The target is a bacterial IrrE N-terminal-like domain-containing protein, with the sequence: MRMMLPPLKERRQADRCLTAFFRSYKPSDFKKAISSLCRFYHLKMPKVEWFEYIDWGKTAGKTYENGQIYLVHPENWKRGRKYNSERRWINTVYHELGHYIFWADAESKADNFAFRMVRGLNNHQ

The starting design is a 94-residue minibinder: GIRAQIAQLEALLAALEKRAAALSAKMAYYYKQIEKIEKAGKGDDDDDDGDDDDLEKMKQLVIKKNAVFQRKIPVANRIAIVEKMLKRLRKQLQ

Co-folded model of the target and the binder:
Amino acid sequence: MRMMLPPLKERRQADRCLTAFFRSYKPSDFKKAISSLCRFYHLKMPKVEWFEYIDWGKTAGKTYENGQIYLVHPENWKRGRKYNSERRWINTVYHELGHYIFWADAESKADNFAFRMVRGLNNHQ
Amino acid sequence: GIRAQIAQLEALLAALEKRAAALSAKMAYYYKQIEKIEKAGKGDDDDDDGDDDDLEKMKQLVIKKNAVFQRKIPVANRIAIVEKMLKRLRKQLQ
Repeated sequence: MRMMLPPLKERRQADRCLTAFFRSYKPSDFKKAISSLCRFYHLKMPKVEWFEYIDWGKTAGKTYENGQIYLVHPENWKRGRKYNSERRWINTVYHELGHYIFWADAESKADNFAFRMVRGLNNHQ
Repeated sequence: GIRAQIAQLEALLAALEKRAAALSAKMAYYYKQIEKIEKAGKGDDDDDDGDDDDLEKMKQLVIKKNAVFQRKIPVANRIAIVEKMLKRLRKQLQ
């Protein structure tokens, strides 16, 4: 299945910026990552609200039909469940952006977007 | 009165919901066309290299869909505001 995706260089930069945000909590790192991805898809930045937890701590994010995105702040995510890793947080951000970008409501589409955003980022060359 | 305000807001809500539904239908139309192009590459994730014309067509469809989505967002936000106002006014009647 084919999907319109940013070039690998842009995906690497977004992932590095989200990693930096997860570790240092600088809002500019988050904004840089999300704005570059939204620019590729010709979308305005979504409204993001930060929470201590979502859905009893089972997820890091949720996207609404009006384009608003709820995310668990990295500081709170680290204090949550045992498997609340940095990679899982970043992948959830991509999943929620998949809902925003494609709108289609399909969990499988958002999952596929997140998977493809991360695929090939571990390029050792 | 409160009852008159409620009737006015209910009429506005119905108009806004109709507008949002029309915009959503337009988005669904573009999404369906995008899905057709994506499915033409069916197989392993990297098996099918579509030509550049298909990628450009898909890009233009994504741009069109997202333009409609950007028009829908303020309508959806107005709906949320009107719903909150109605909830408050209906509570005042009870």

The site takes in the target's N-terminal segment (R2, M4), its stretches Y41 to K44 and Y100 to W103, the loop residues E65 and N66, and the basic K109 and R119. The binder meets it with two helices and the acidic loop between them. All structures and outcomes here come from computation, not from an assay. Each trial alters the working design, the best so far, and replacements are carried forward only where stated.

The first trial is E38D, in helix 1. E38 lies against target R2, shares a backbone hydrogen bond with it and forms a salt bridge with target K109. The variant's predicted grip on the target is looser than before. No reliable complex is modelled. Aspartate keeps the charge but is one methylene shorter, so reach probably matters here.

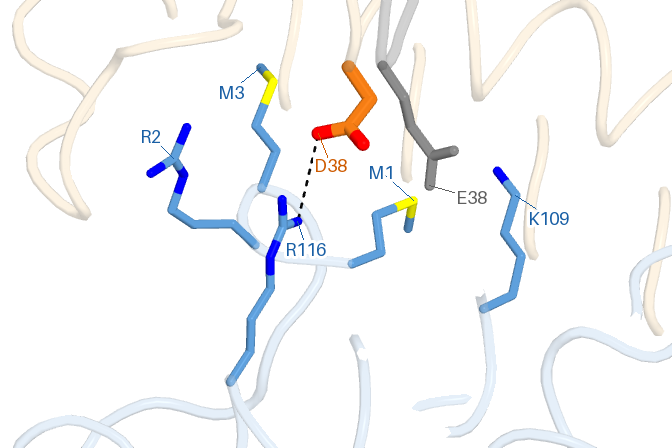
E38D near target R2 and K109, with the old side chain in gray, the new one in orange and target residues in blue. In every panel, a dashed line is a polar contact in that particular model; some don't hold up in repeat predictions, and the text doesn't count them.

The second trial combines E38D+G43L+I73Q. Besides E38's contacts, loop residue G43 grazes target M1, and I73 in helix 2 grazes target N66. Under these replacements, predicted affinity goes down. The binder again cannot be placed with confidence, and since E38D alone has that effect, little is learned about the other two.

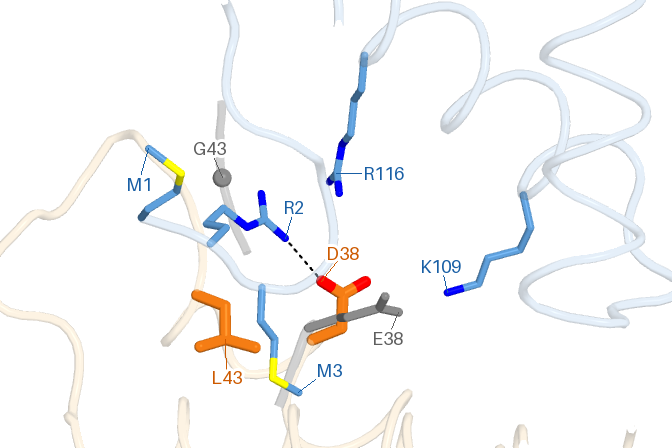
E38D and G43L, with target M1, R2 and K109.

In G50Y+I73L, the original loop glycine only brushes target R2, and the isoleucine target N66. For binding, the pair is predicted to be harmful. The complex is too uncertain to read. Tyrosine may restrict a loop that needs flexibility, but its effect cannot be separated from the leucine's.

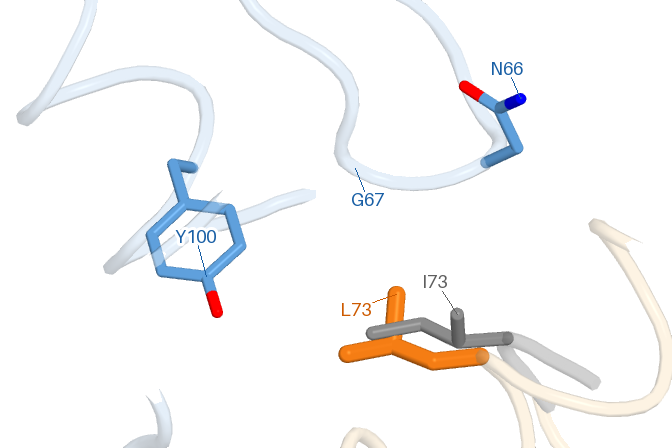
I73L, with target N66, G67 and Y100.

A76L replaces an alanine of helix 2 that rests against target N66. The variant's modelled grip is tighter than before, and it becomes the working design. Leucine covers both E65 and N66 of the target, probably filling space that a methyl group leaves open. Elsewhere, binder D44 gains a salt bridge to target R116, while binder S24 and F69 leave target W103.

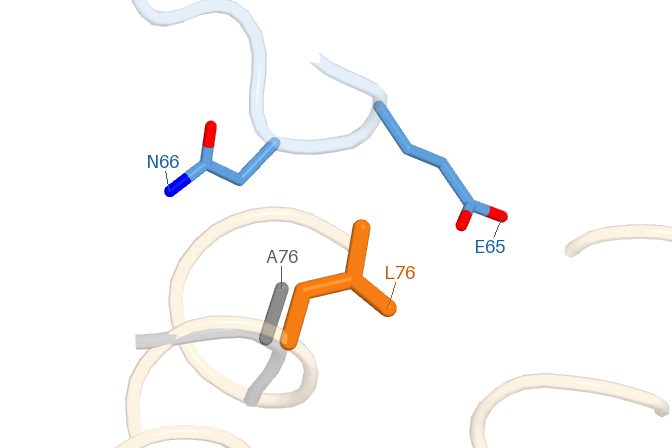
A76L beside target E65 and N66.

F69K changes a helix 2 ring that now lies on target L43 and Y100. Under F69K, computed affinity holds about steady. Lysine touches the same residues, which suggests that its long aliphatic stem can stand in for the ring. Binder D44 loses its salt bridge, while new packing appears against target M1, R2 and N66.

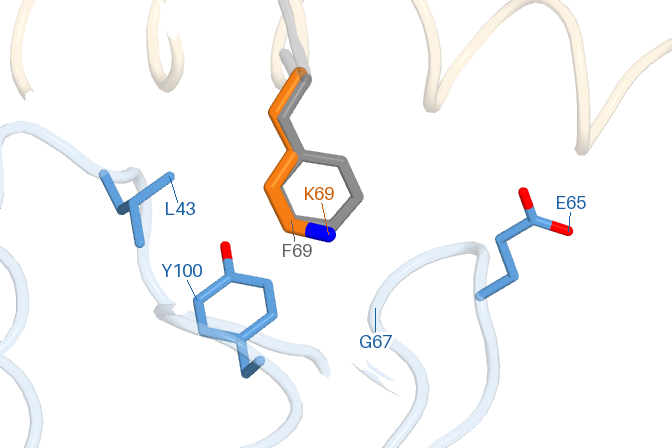
F69K, with target L43, E65 and Y100.

The next trial is G43D+N66M. Binder G43 makes a backbone hydrogen bond with target M1, while binder N66, in helix 2, bonds to the backbone of target Y41 and contacts target L43. For binding, the pair is predicted to be severely harmful. No trustworthy arrangement emerges. Methionine cannot reproduce the amide's hydrogen bond, and aspartate restricts the backbone more than glycine; either could be responsible.

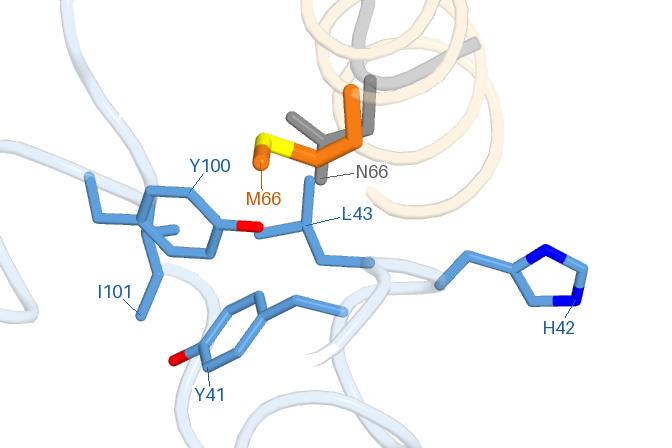
N66M near target Y41, H42 and L43, with the variant laid onto the earlier design's pose.

Y31Q+E56Q+A80I alters both helices. Y31 lies across target F102 to D105 and hydrogen-bonds to the backbone of W103, whereas E56 and A80 have no lasting contact. The variant's predicted grip is tighter than before, and all three replacements are carried forward. Q31 only skims target F102 and K109, I80 skims target N66, and Q56 stays clear, so these contacts do not explain the gain. It may come from the loop, where binder D52 now pairs with target R2 and binder D44 hydrogen-bonds to target R119.

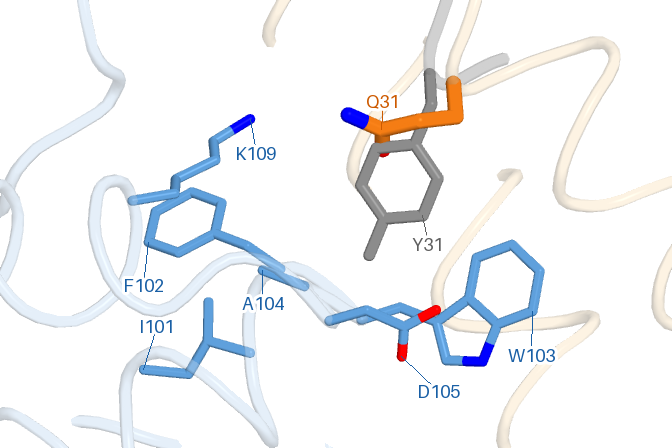
Y31Q, with target F102 to D105 and K109.

In D48G+Q70N, the loop aspartate starts in a salt bridge with target R2, and the helix 2 glutamine lies on target L43 and K44 and hydrogen-bonds to target Y100. Under this pair, modelled affinity goes up, and both join the working design. N70 keeps the packing and bonds instead to the backbone of target H42 and K44. G48 makes only glancing contacts, while binder D46 gains a backbone hydrogen bond to target R116. The shorter amide plausibly suits the target's main chain, though neither replacement is tested alone.

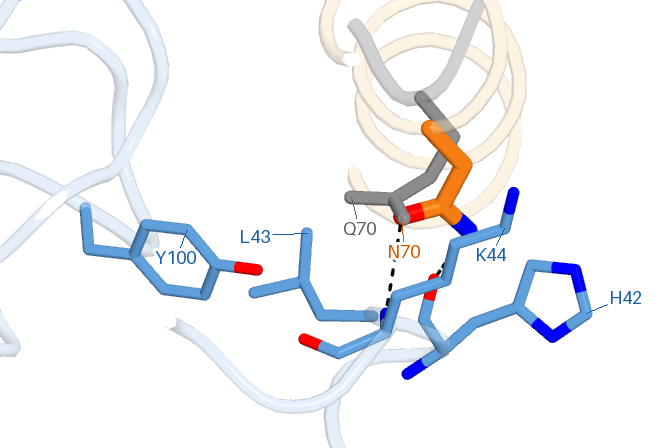
Q70N, with target H42, L43, K44 and Y100.

K59Y replaces a helix 2 lysine that leans on target M4. For binding, it is predicted to be largely inconsequential. Tyrosine keeps M4, adds target F40 and Y41, and hydrogen-bonds to the F40 backbone. These gains may be offset in helix 1, where M27 and A28 leave target W103 and E38 loses its backbone bond to target R2.

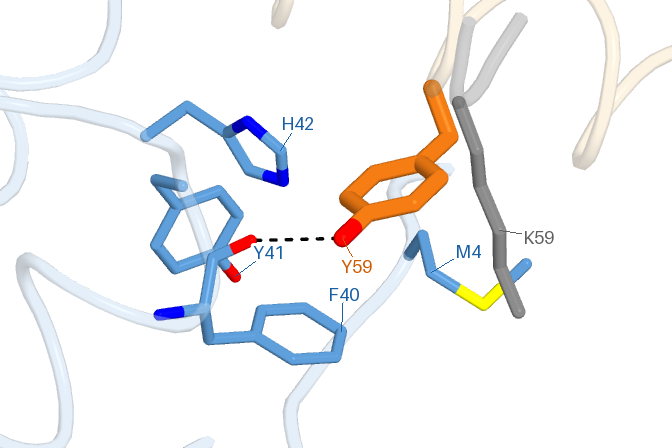
K59Y, with target M4, F40 and Y41.

G50I+L55Q+F69K changes a glycine with no persistent contact, a helix 2 leucine that grazes target R2, and the ring on target Y100. The variant's computed grip is looser than before. I50 meets target R2, Q55 brushes target L5, and K69 lies on target L43 and Y100, bonding to the latter's backbone. Binder D52 and M58 lose R2, although D54 pairs with it. Because F69K was neutral in an earlier design, the rearrangement around R2 is the likelier cause.

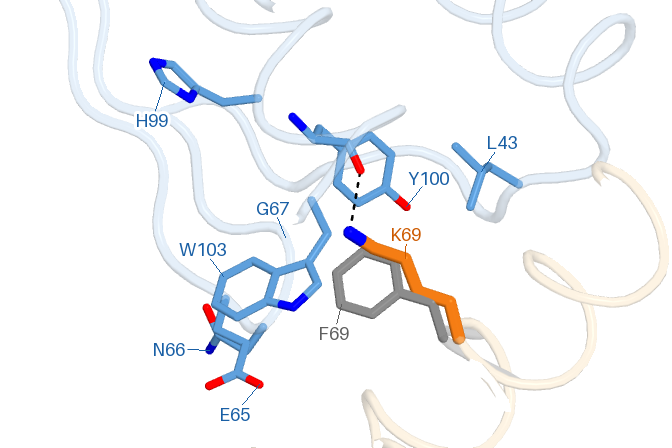
F69K, with target L43, Y100 and W103.

V62L+F69K combines the same lysine with a change to the helix 2 valine that sits on target M4. Under these replacements, predicted affinity goes down. L62 reaches target Y41 as well as M4, and K69 behaves as in the previous trial, but helix 1 loses the M27 and A28 contacts with target W103 and the backbone bond to target R2. The larger leucine may wedge that helix away, although it is not tested alone.

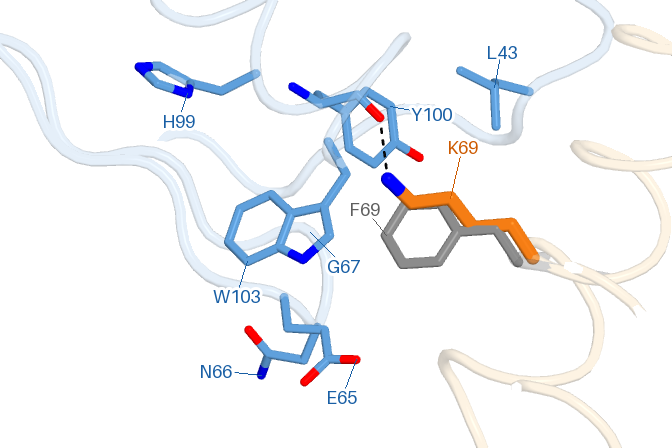
F69K, with target L43, E65 and Y100.

G48V replaces the loop glycine that lightly touches target M3, L5 and R116. For binding, the change is expected to matter little. Valine finds no stable contact, so glycine itself seems not to be essential here.

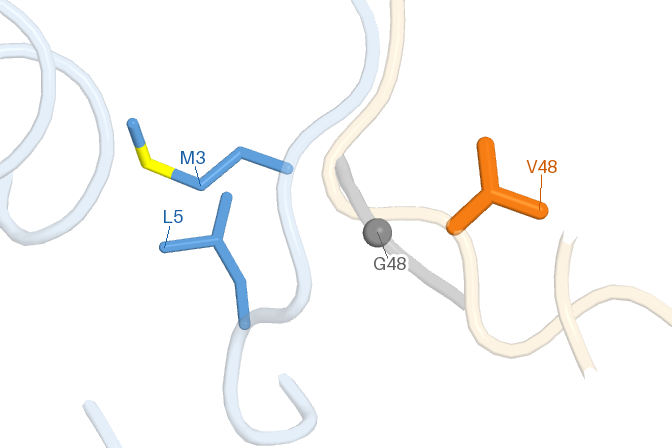
G48V, with target M3 and L5.

In Q31L+V62R, the glutamine starts against target W103 and the valine against target M4. The variant's modelled grip is much looser than before. L31 is out of contact, and R62 trades M4 for target F102, bringing its positive charge close to target K109. Repulsion and lost nonpolar packing could both contribute, and the backbone bonds of binder E38 and D46 to target R2 and R116 also disappear.

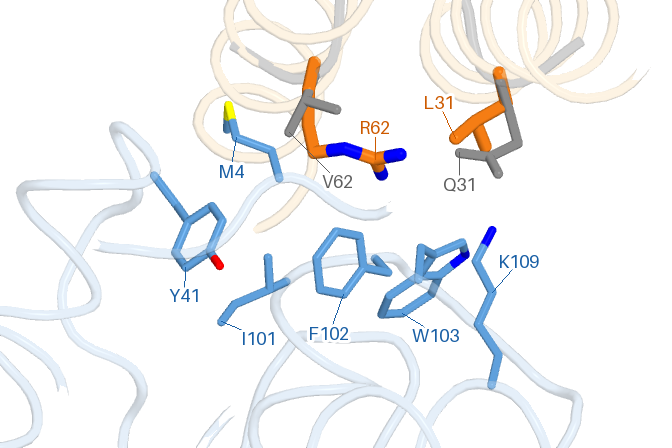
V62R and Q31L, with target M4, F102, W103 and K109.

M58W replaces a helix 2 methionine nestled against target R2, M3 and M4. Under M58W, computed affinity goes down. Tryptophan touches the same residues, but binder A28 leaves target W103 and binder D46 loses its bond to target R116. The rigid indole probably fits this segment less well than a flexible chain and shifts the binder.

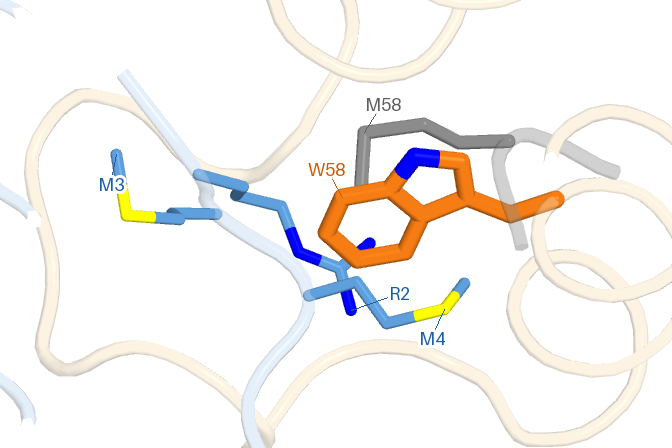
M58W against target R2, M3 and M4.

D46Y+G48M+N70D alters D46, which makes backbone hydrogen bonds with target R116 and R119, the lightly engaged G48, and N70, which bonds to the backbone of target H42 and K44. For binding, the combination is predicted to be very harmful. Y46 merely grazes target L5, M48 lies on target M4 and F40, and D70 retains only packing with target K44. Losing hydrogen bonds at both ends of the site likely outweighs the new contacts, including a salt bridge from binder D45 to target R116.

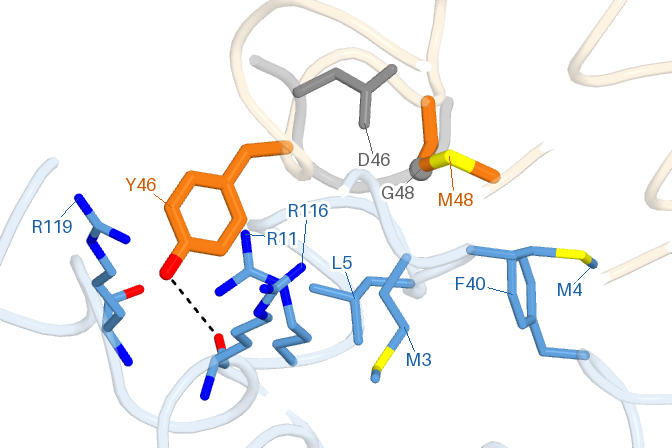
D46Y and G48M, with target M4, L5, F40, R116 and R119, and the old binder laid onto the new pose.

D45N+F69S+N70D changes a loop aspartate that skims target R2, the ring on target Y100, and again the amide bonded to the target's backbone. The variant's predicted grip is looser than before. N45 gains hydrogen bonds to target M3 and R116, but S69 gives up Y100 and D70 keeps the bond to K44 without that to H42. Serine is probably too small to cover the tyrosine, and aspartate lacks the amide's hydrogen-bond donor; their shares of the loss are unknown.

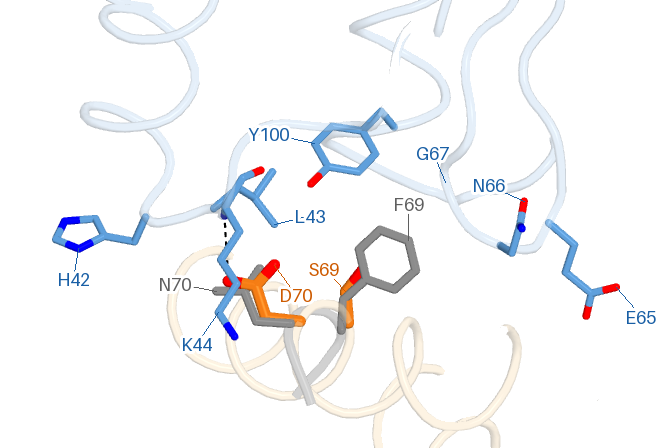
N70D and F69S, with target H42, L43, K44 and Y100.

In M27F+N77Q, the helix 1 methionine rests on target W103 and the helix 2 asparagine hydrogen-bonds to target N66. Under this pair, modelled affinity goes down sharply. F27 still meets W103, but binder A28 no longer does, and Q77 loses touch with the target. Either a ring crowding the tryptophan or an amide overshooting its partner could account for this.

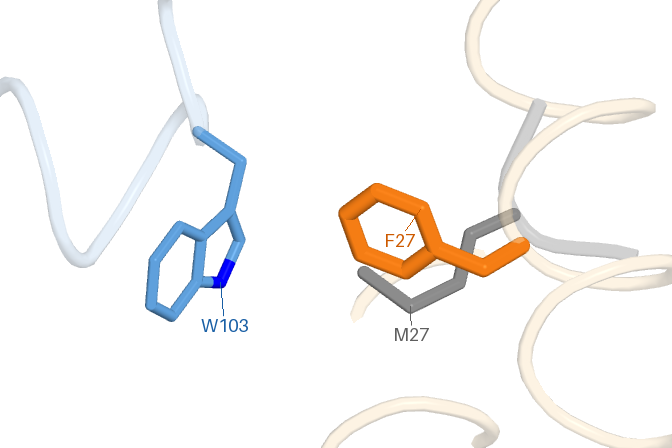
M27F beside target W103.

The best design overall carries Y31Q+D48G+E56Q+Q70N+A76L+A80I. It has a confidently modelled interface and is predicted to bind far better than the starting design.

Its sequence is: GIRAQIAQLEALLAALEKRAAALSAKMAYYQKQIEKIEKAGKGDDDDGDGDDDDLQKMKQLVIKKNAVFNRKIPVLNRIIIVEKMLKRLRKQLQ

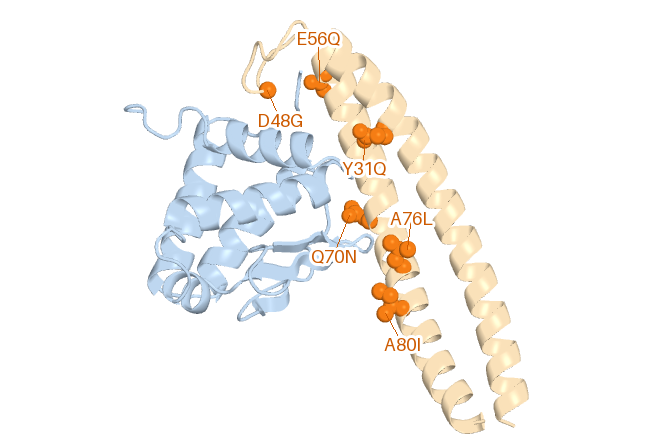
The final complex, with the target in pale blue, the binder in pale orange and the side chains that differ from the start as orange spheres.

Against this target, the predictions favor a binder with glutamate at 38 to span target R2 and K109, flexible methionine at 58 against target R2 to M4, and leucine at 76 over target E65 and N66. Single replacements support these three choices. Combined replacements suggest, less firmly, asparagines at binder positions 66, 70 and 77 for hydrogen bonds to the target's Y41 to K44 backbone and N66, compact valine at 62 on target M4, and M27, A28 and Q31 around target W103. Position 69 appears to need a side chain large enough to cover target Y100, and the loop does well with acidic residues facing the target's arginines. There is some latitude at 48 and 59.

The predictions disfavor shortening E38 or putting tryptophan at 58. With the other replacements in those trials sharing the blame, they also warn against positive charge near target K109, aspartate at 70, and giving up the loop glycines at 43 and 50. Added bulk is favored only where it leaves the rest of the interface largely in place.